The target is an Mlp lipoprotein family protein from Borrelia.

Target sequence: MNKLIILLIIILILSSCKEHSKTPKNTQNFTDNSTTHNEPTKIDDTNIKFNVLHKALQNTIEYLKRTRSNELQNNQENRYNQFFEWILKHPNKQKELANSFTTVYNFLQDKQKKNANNSNLNTYINNALTCQEHNSNPTLNKKLPEKCHKQYNSDSTYNTINFDLIAYFFKNMILVITTEPEINTNINEKIFNSLKAEFINTTITDSHINGLISRWQD

Starting binder sequence: MFKEFEEALDEVLEENPEYPEDKKERLKELVKEILSHMSKDPEFLQDGEFYLKRAIKFLAEGKMTPEEAIKMLEEFLEYLKKVEEEEKKKQ

The predicted pose of the binder on its target:
Amino acid sequence: MNKLIILLIIILILSSCKEHSKTPKNTQNFTDNSTTHNEPTKIDDTNIKFNVLHKALQNTIEYLKRTRSNELQNNQENRYNQFFEWILKHPNKQKELANSFTTVYNFLQDKQKKNANNSNLNTYINNALTCQEHNSNPTLNKKLPEKCHKQYNSDSTYNTINFDLIAYFFKNMILVITTEPEINTNINEKIFNSLKAEFINTTITDSHINGLISRWQD
Amino acid sequence: MFKEFEEALDEVLEENPEYPEDKKERLKELVKEILSHMSKDPEFLQDGEFYLKRAIKFLAEGKMTPEEAIKMLEEFLEYLKKVEEEEKKKQ
Repeated sequence: MNKLIILLIIILILSSCKEHSKTPKNTQNFTDNSTTHNEPTKIDDTNIKFNVLHKALQNTIEYLKRTRSNELQNNQENRYNQFFEWILKHPNKQKELANSFTTVYNFLQDKQKKNANNSNLNTYINNALTCQEHNSNPTLNKKLPEKCHKQYNSDSTYNTINFDLIAYFFKNMILVITTEPEINTNINEKIFNSLKAEFINTTITDSHINGLISRWQD
Repeated sequence: MFKEFEEALDEVLEENPEYPEDKKERLKELVKEILSHMSKDPEFLQDGEFYLKRAIKFLAEGKMTPEEAIKMLEEFLEYLKKVEEEEKKKQ
């Protein structure tokens, strides 16, 4: 009994932090680089990735404003706005955040092209939020829009509700922004580092990014 | 799943004996009370999972102090109580 309970506790904790060492640790920084010297020009799409991320989060906060408690919703919006006012003044941090978002961006773009090729990525993400809003609102749940039945996964891990994996991921990123402890004066840099960590922790089985990528059923 | 949150917190607190005892007890109270509210609404279940996992994970990783975790969970509990109070007024 006690060994089984301890094992379950270890499994829960390992589900949060397990095997984070499976990501190859590129500990070498031979800095060769490299830059440079007659290399082919690479297209820098960090501005595109940052704009997709920013738009997705903006649409998510607008969705949250329409759903529950105005008091919690207003507090979330104020903290969100404070963070984005700050990061928009820091182009290098925008690039770092966009680069960390690459795995999510590529995953969602692949799914958008497979499931909604006649659309674009921003619309695909926003449709996921619209579908989740219908699932969350009793007065709207009478009939889901046709676009919701074919493009988006529900996660059967929660027996009581279906939810859209894209919407759930971005809702959790809003919560990362709005739940950073307010104890100190560098909250925006802590939020920035927390978002980067959430975008790159692909090896932790109970991470938010694995909640999107590993739960997806084609 | 609910037992798993309390058991995970207990493991983290056992691994951090230097935490003040009043903070350890407050964390246990908060987790238990939040769990008692989570069964009332499917969205509370999802949000509660986020807040409880974040608190326990960041405590375990040393990324959050007991004081920071307490403040975050207290703000969420206040939110849960407000939503429940508003729903009772609609009866």

All structures and binding outcomes described here are computed predictions, not measurements.

## Mutant 1: positions 53 and 54

K53->N + R54->M sharply reduces predicted binding. In the parent, so far the starting design, both residues lie on helix 3 and face acidic groups. K53 forms a salt bridge with target D206, while R54 pairs with target E180 and hydrogen-bonds to target T179. Neutral replacements cannot keep these ion pairs, a likely reason why no reliable complex is modelled, although the cost cannot be divided between them.

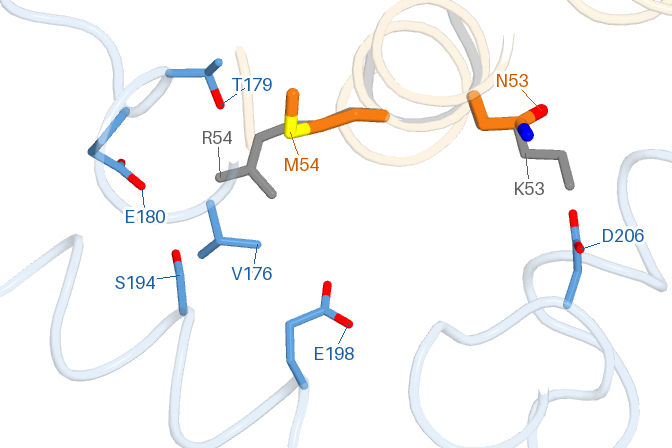
K53->N + R54->M laid onto the parent's pose near target T179, E180 and D206, with old side chains gray, new ones orange and target residues blue. These views use one predicted model apiece and draw its polar contacts as dashes; a bond that most other predictions lack is treated as absent in the text.

## Mutant 2: position 50

With F50->Y, computed binding falls steeply and the binder has no dependable placement. The parent's F50, on helix 3, nestles against target N172, L175, V176 and H208. Tyrosine adds only a hydroxyl, so the site probably lacks either room for it or a hydrogen-bond partner to repay its burial.

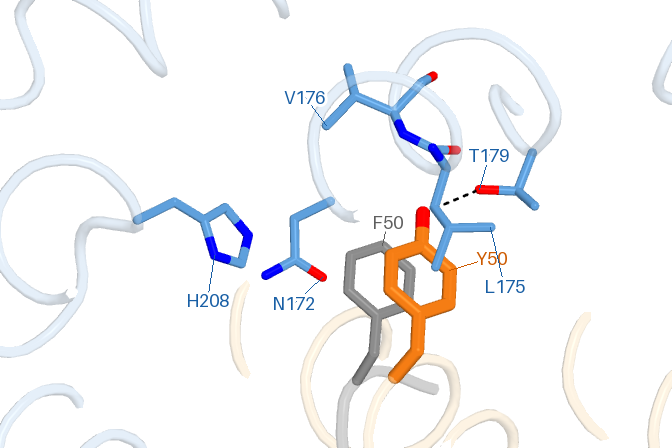
F50->Y beside target N172, L175, V176 and H208.

## Mutant 3: positions 11 and 51

E11->M + Y51->W is a much poorer predicted binder. E11, on helix 1, has no lasting contact in the parent, whereas Y51 on helix 3 rests against target L175 and T179. The wider indole may not fit there, but the mutant yields no trustworthy complex in which to check.

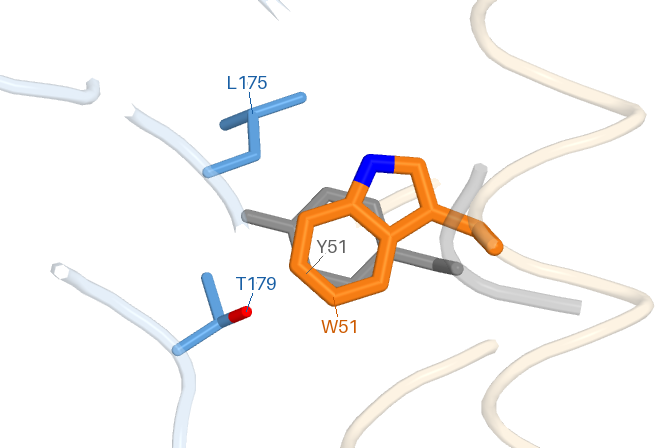
Y51->W with target L175 and T179.

## Mutant 4: positions 46 and 51

Predicted binding drops heavily for Q46->E + Y51->W, again without a reliable pose. The parent's Q46 lies against target F163 and Y168, aromatic neighbours that offer little to a negative charge. Tryptophan at 51 is common to this mutant and the previous one, making it a suspect, though it is never tested alone.

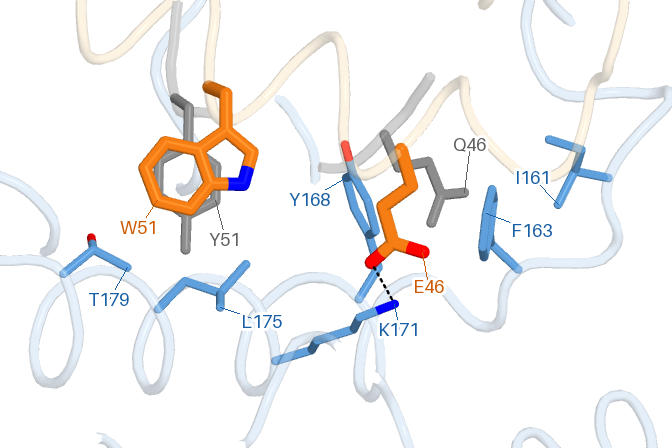
Q46->E + Y51->W near target F163, Y168, L175 and T179.

## Mutant 5: positions 5 and 57

F5->I + K57->R leaves predicted binding essentially unchanged. Neither original residue holds a steady contact. In a somewhat altered pose, I5 on helix 1 grazes target L14 and R57 on helix 3 grazes target D206. Binder E4 also meets target I13, and binder Q46 hydrogen-bonds to the backbone of target Y168. These additions bring no net benefit, and the parent is retained.

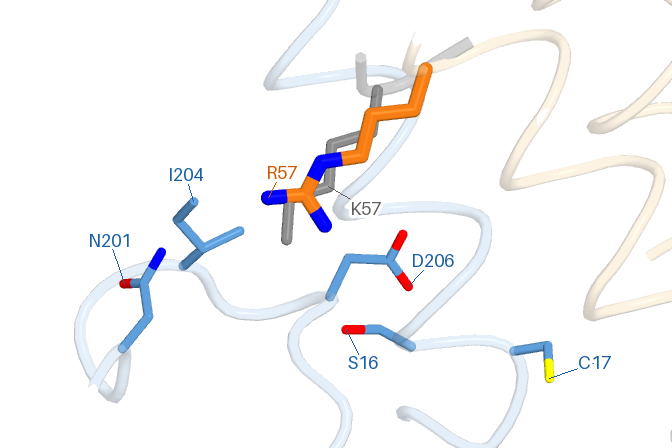
K57->R near target N201, I204 and D206.

## Mutant 6: position 11

Computed binding holds level with E11->D. The binder moves, but neither acid engages the target consistently. Shortening an unengaged side chain while keeping its charge appears to matter little, and the substitution is not kept.

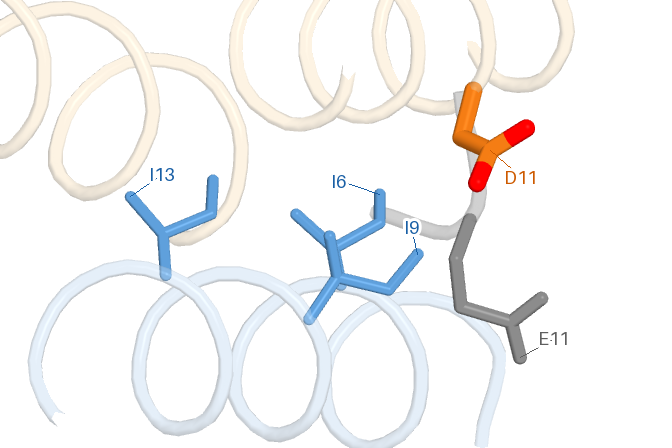
E11->D with target I6, I9 and I13.

## Mutant 7: position 63

K63->R improves predicted binding. In the loop between helices 3 and 4, lysine has no steady partner, while arginine brushes target P181 and S194. As the binder resettles, its D47 gains a salt bridge to target R68 and its Y79 contacts target N70. The arginine's own contacts seem too light to explain the gain, which may come from the repositioning. This mutant becomes the parent.

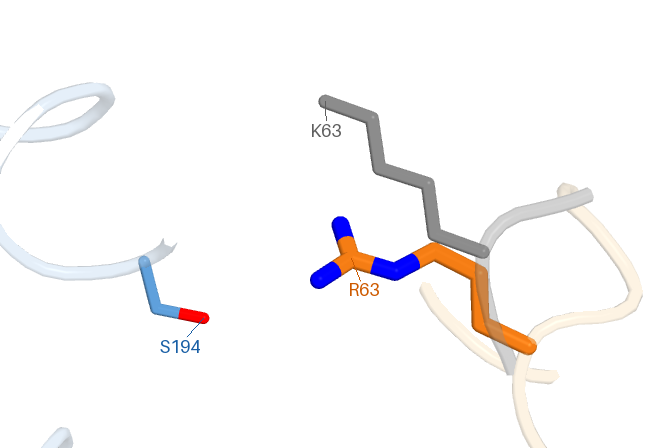
K63->R beside target S194.

## Mutant 8: positions 11 and 50

E11->K + F50->I sends computed binding far down. K11 reaches target I9. I50 keeps target N172 and L175 and adds Y168, but loses the ring's contacts with V176 and H208. In the displaced binder, Y51 leaves target T179, K53 loses a hydrogen bond to the backbone of target D206, and R54 parts from target E180. New contacts, including a salt bridge from binder K57 to target E198, do not compensate. A short, branched side chain plausibly fills the phenylalanine site badly, though K11 may contribute.

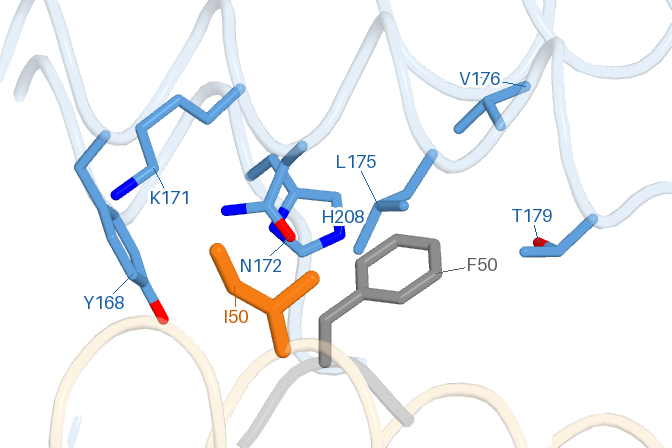
F50->I among target Y168, N172, L175, V176 and H208.

## Mutant 9: position 72

M72->H is a poorer predicted binder. On helix 4, methionine only skims target T179, and histidine presses against it more fully. However, the binder moves: its F5 gains target I13, but its K53 loses the hydrogen bond to target D206 and its Y79 leaves target N70. A rigid, polar ring may fit here less comfortably than a flexible, nonpolar chain, despite the closer contact.

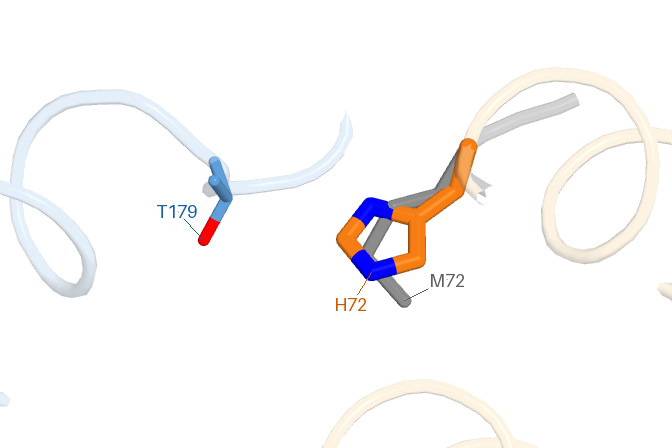
M72->H against target T179.

## Mutant 10: positions 50 and 54

Predicted binding is greatly reduced by F50->I + R54->K, and no credible complex emerges. Isoleucine again replaces the ring that spans target N172, L175, V176 and H208. Lysine keeps the charge at 54, but may be unable to engage target T179 and E180 together as the broad guanidinium group does. Either substitution could be responsible.

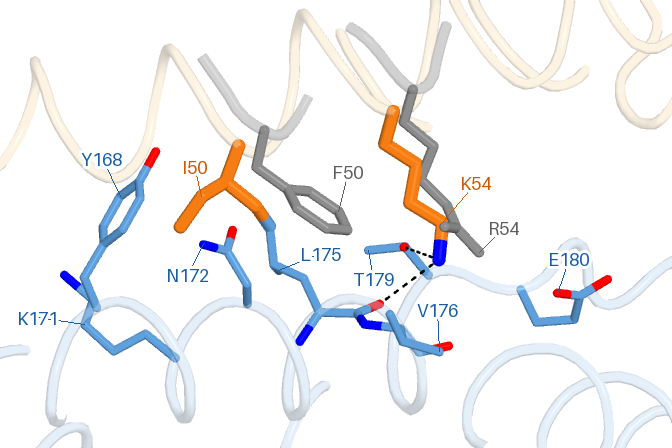
F50->I + R54->K near target L175, V176, T179 and E180.

## Mutant 11: positions 45 and 47

L45->P + D47->R makes a far poorer predicted binder, with no well-defined pose. In the parent, L45 contacts target Y158, and D47 forms salt bridges with target R68 and K171. Both substitutions carry a chemical risk: proline can distort helix 3, and arginine presents a positive charge to positive partners.

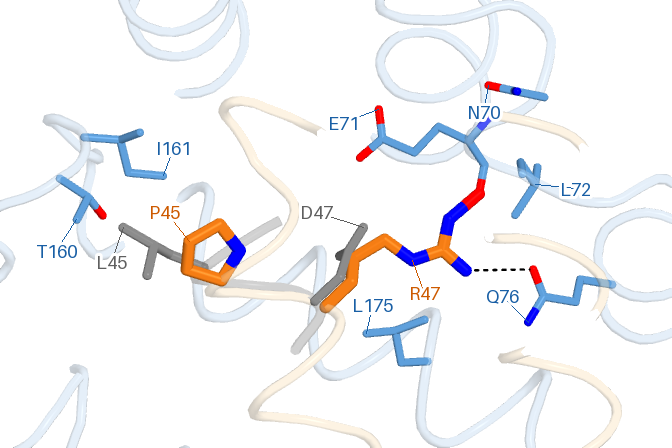
L45->P + D47->R near target E71, Q76, T160 and I161.

## Mutant 12: positions 54 and 61

Computed binding goes down sharply with R54->S + E61->T, leaving the binder's placement uncertain. E61, on helix 3, has no regular partner. R54 lies against target T179, hydrogen-bonds to it and pairs with target E180. Serine has neither the reach nor the charge for this, so it is the likelier cause.

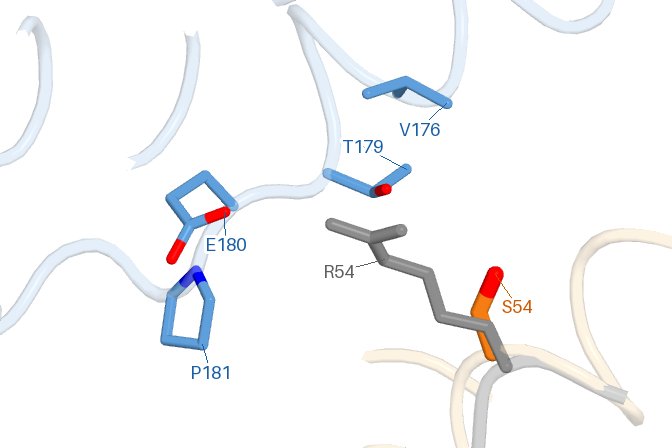
R54->S with target V176, T179, E180 and P181.

## Mutant 13: positions 42 and 63

P42->A + R63->K gives a better predicted binder. Alanine, at the start of helix 3, touches target I161 just as proline does, and K63 lightly meets target P181 and I183. The binder adjusts so that its D41 pairs with target R68 in place of its D47. Binder Q46 gains target F163 and binder K82 gains target S69, while hydrogen bonds from binder K53 and Y79 disappear.

This mutant becomes the parent. Because lysine is restored, it differs from the starting design only by P42->A, which accounts for its advantage over that design. The local contact does not explain why, although removing the proline ring may let the helix end settle differently.

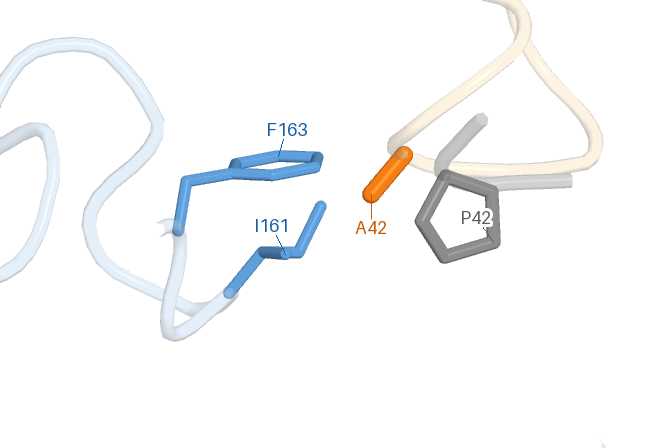
P42->A beside target I161 and F163.

## Mutant 14: positions 46 and 68

Computed binding goes up with Q46->H + E68->Q. H46 keeps the contacts with target F163 and Y168 and adds a hydrogen bond to target N172. An imidazole suits such surroundings, offering a flat face to aromatic neighbours and a polar edge to an amide. On helix 4, Q68 gives up the glutamate's hydrogen bond to the backbone of target I183 and only brushes target P181, E182 and I183. Binder F5 also gains target I13.

The histidine offers the more visible explanation, but removing a negative charge near target E182 could also help. Both substitutions pass into the new parent.

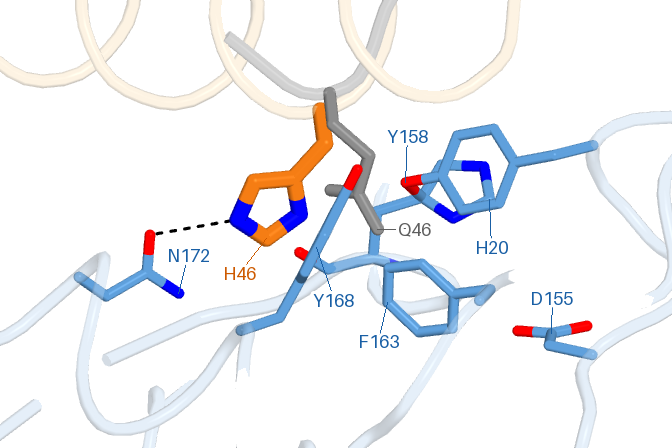
Q46->H with target F163, Y168 and N172.

## Mutant 15: position 61

E61->K makes no appreciable difference to predicted binding. Neither side chain has a steady target partner, which probably explains why reversing the charge is tolerated. Binder A42 picks up target I161 while binder Y51 loses target T179, and the parent stays.

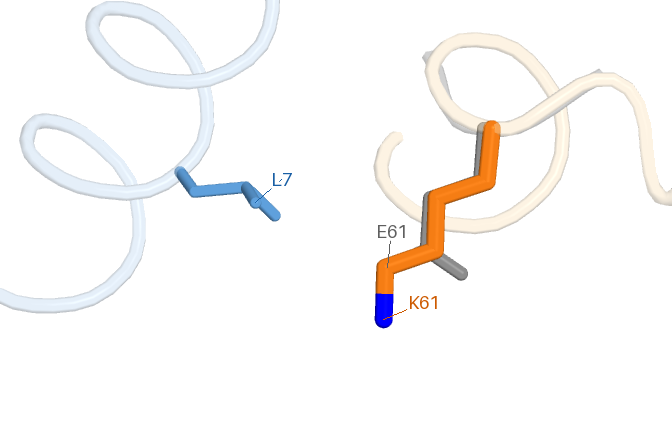
E61->K with target L7.

## Mutant 16: positions 35 and 63

Predicted binding is about the same after L35->V + K63->R. Position 35, on helix 2, has no steady target contact with either residue. R63 replaces the lysine's light contacts with a salt bridge to target E180. The binder also moves, its A42 gaining target I161 and its F5 losing target I13. The new ion pair may add little because binder R54 already serves E180. Neither substitution is kept.

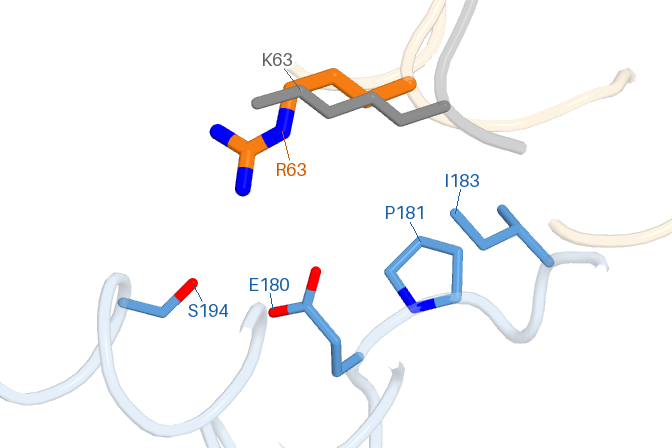
K63->R near target E180, P181, I183 and S194.

## Mutant 17: positions 63 and 75

K63->R + E75->N neither raises nor lowers computed binding appreciably. Here R63 merely skirts target E180, P181, I183 and S194. On helix 4, the binder's new asparagine keeps a faint contact with target Q73 but loses the one with target N75. Binder E86 gains a hydrogen bond to target S69, while binder F44 and Y79 lose their hold on target R68. The parent is retained, and the earlier benefit of arginine at 63 appears to depend on the surrounding sequence.

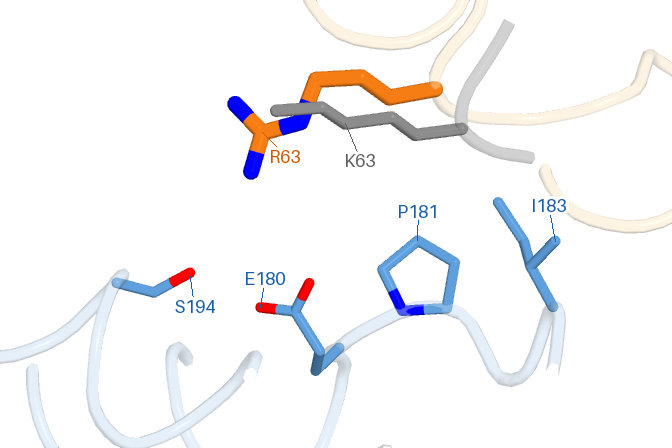
K63->R with target E180, P181, I183 and S194.

## Mutant 18: positions 47 and 49

D47->A + E49->Q reduces predicted binding by a wide margin. The parent's D47 sits near the like-charged target E71 but forms a salt bridge with target K171. Alanine rests against E71, removing repulsion and salt bridge alike. Q49 loses the glutamate's slight contacts with target C17 and Y158.

In the rearranged complex, binder E43 turns to target K171 and Y168, and binder D41, E43 and F44 all let go of target R68. The acid at 47 may hold this charge network in register, although Q49 could share the blame.

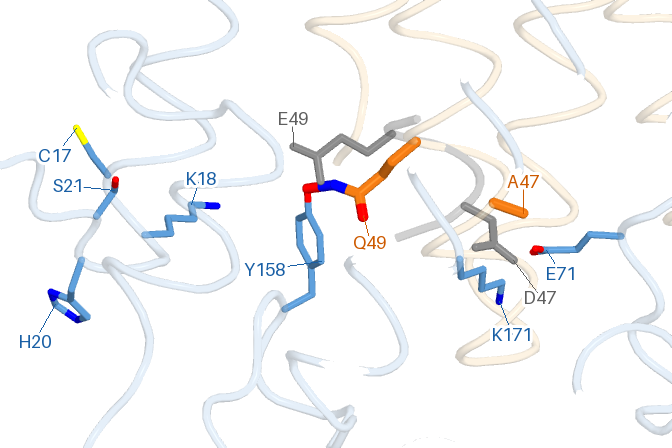
D47->A + E49->Q near target C17, E71, Y158 and K171.

## What the target favors

The best design is mutant 14, which carries P42->A + Q46->H + E68->Q. It is a far better predicted binder than the starting design, and its interface is modelled with confidence.

Final binder sequence: MFKEFEEALDEVLEENPEYPEDKKERLKELVKEILSHMSKDAEFLHDGEFYLKRAIKFLAEGKMTPEQAIKMLEEFLEYLKKVEEEEKKKQ

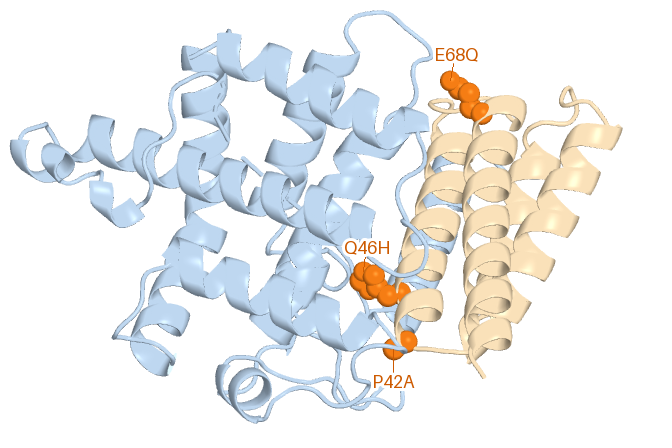
The whole final complex, with the target pale blue, the binder pale orange and the side chains that differ from the start as orange spheres.

The predictions favor an interface carried by binder helix 3. Position 50 suits an unsubstituted phenyl ring against target N172, L175, V176 and H208. Y51 lies against target L175 and T179 and hydrogen-bonds to target Q76. Position 54 suits arginine, which engages target T179, E180 and the backbone of V176 together. Histidine at 46 combines contact with target F163 and Y168 with a hydrogen bond to target N172, though it is tested only alongside glutamine at 68. Alanine is favored over proline at 42.

Acidic binder residues meet the target's positive charges: D47 pairs with K171, and D41, E43 and E87 pair with R68. Binder helix 1 adds contacts along target I6, I9 and I13, and binder M72 rests on target T179. Binder positions 5, 35, 57, 61 and 75 tolerate the substitutions tried, as does 11 for aspartate, and 63 accepts either lysine or arginine.

The predictions argue most directly against tyrosine at binder position 50 and histidine at 72. On the less direct evidence of paired substitutions, they also disfavor isoleucine at 50, tryptophan at 51, proline at 45, and replacing either the acid at 47 or the arginine at 54.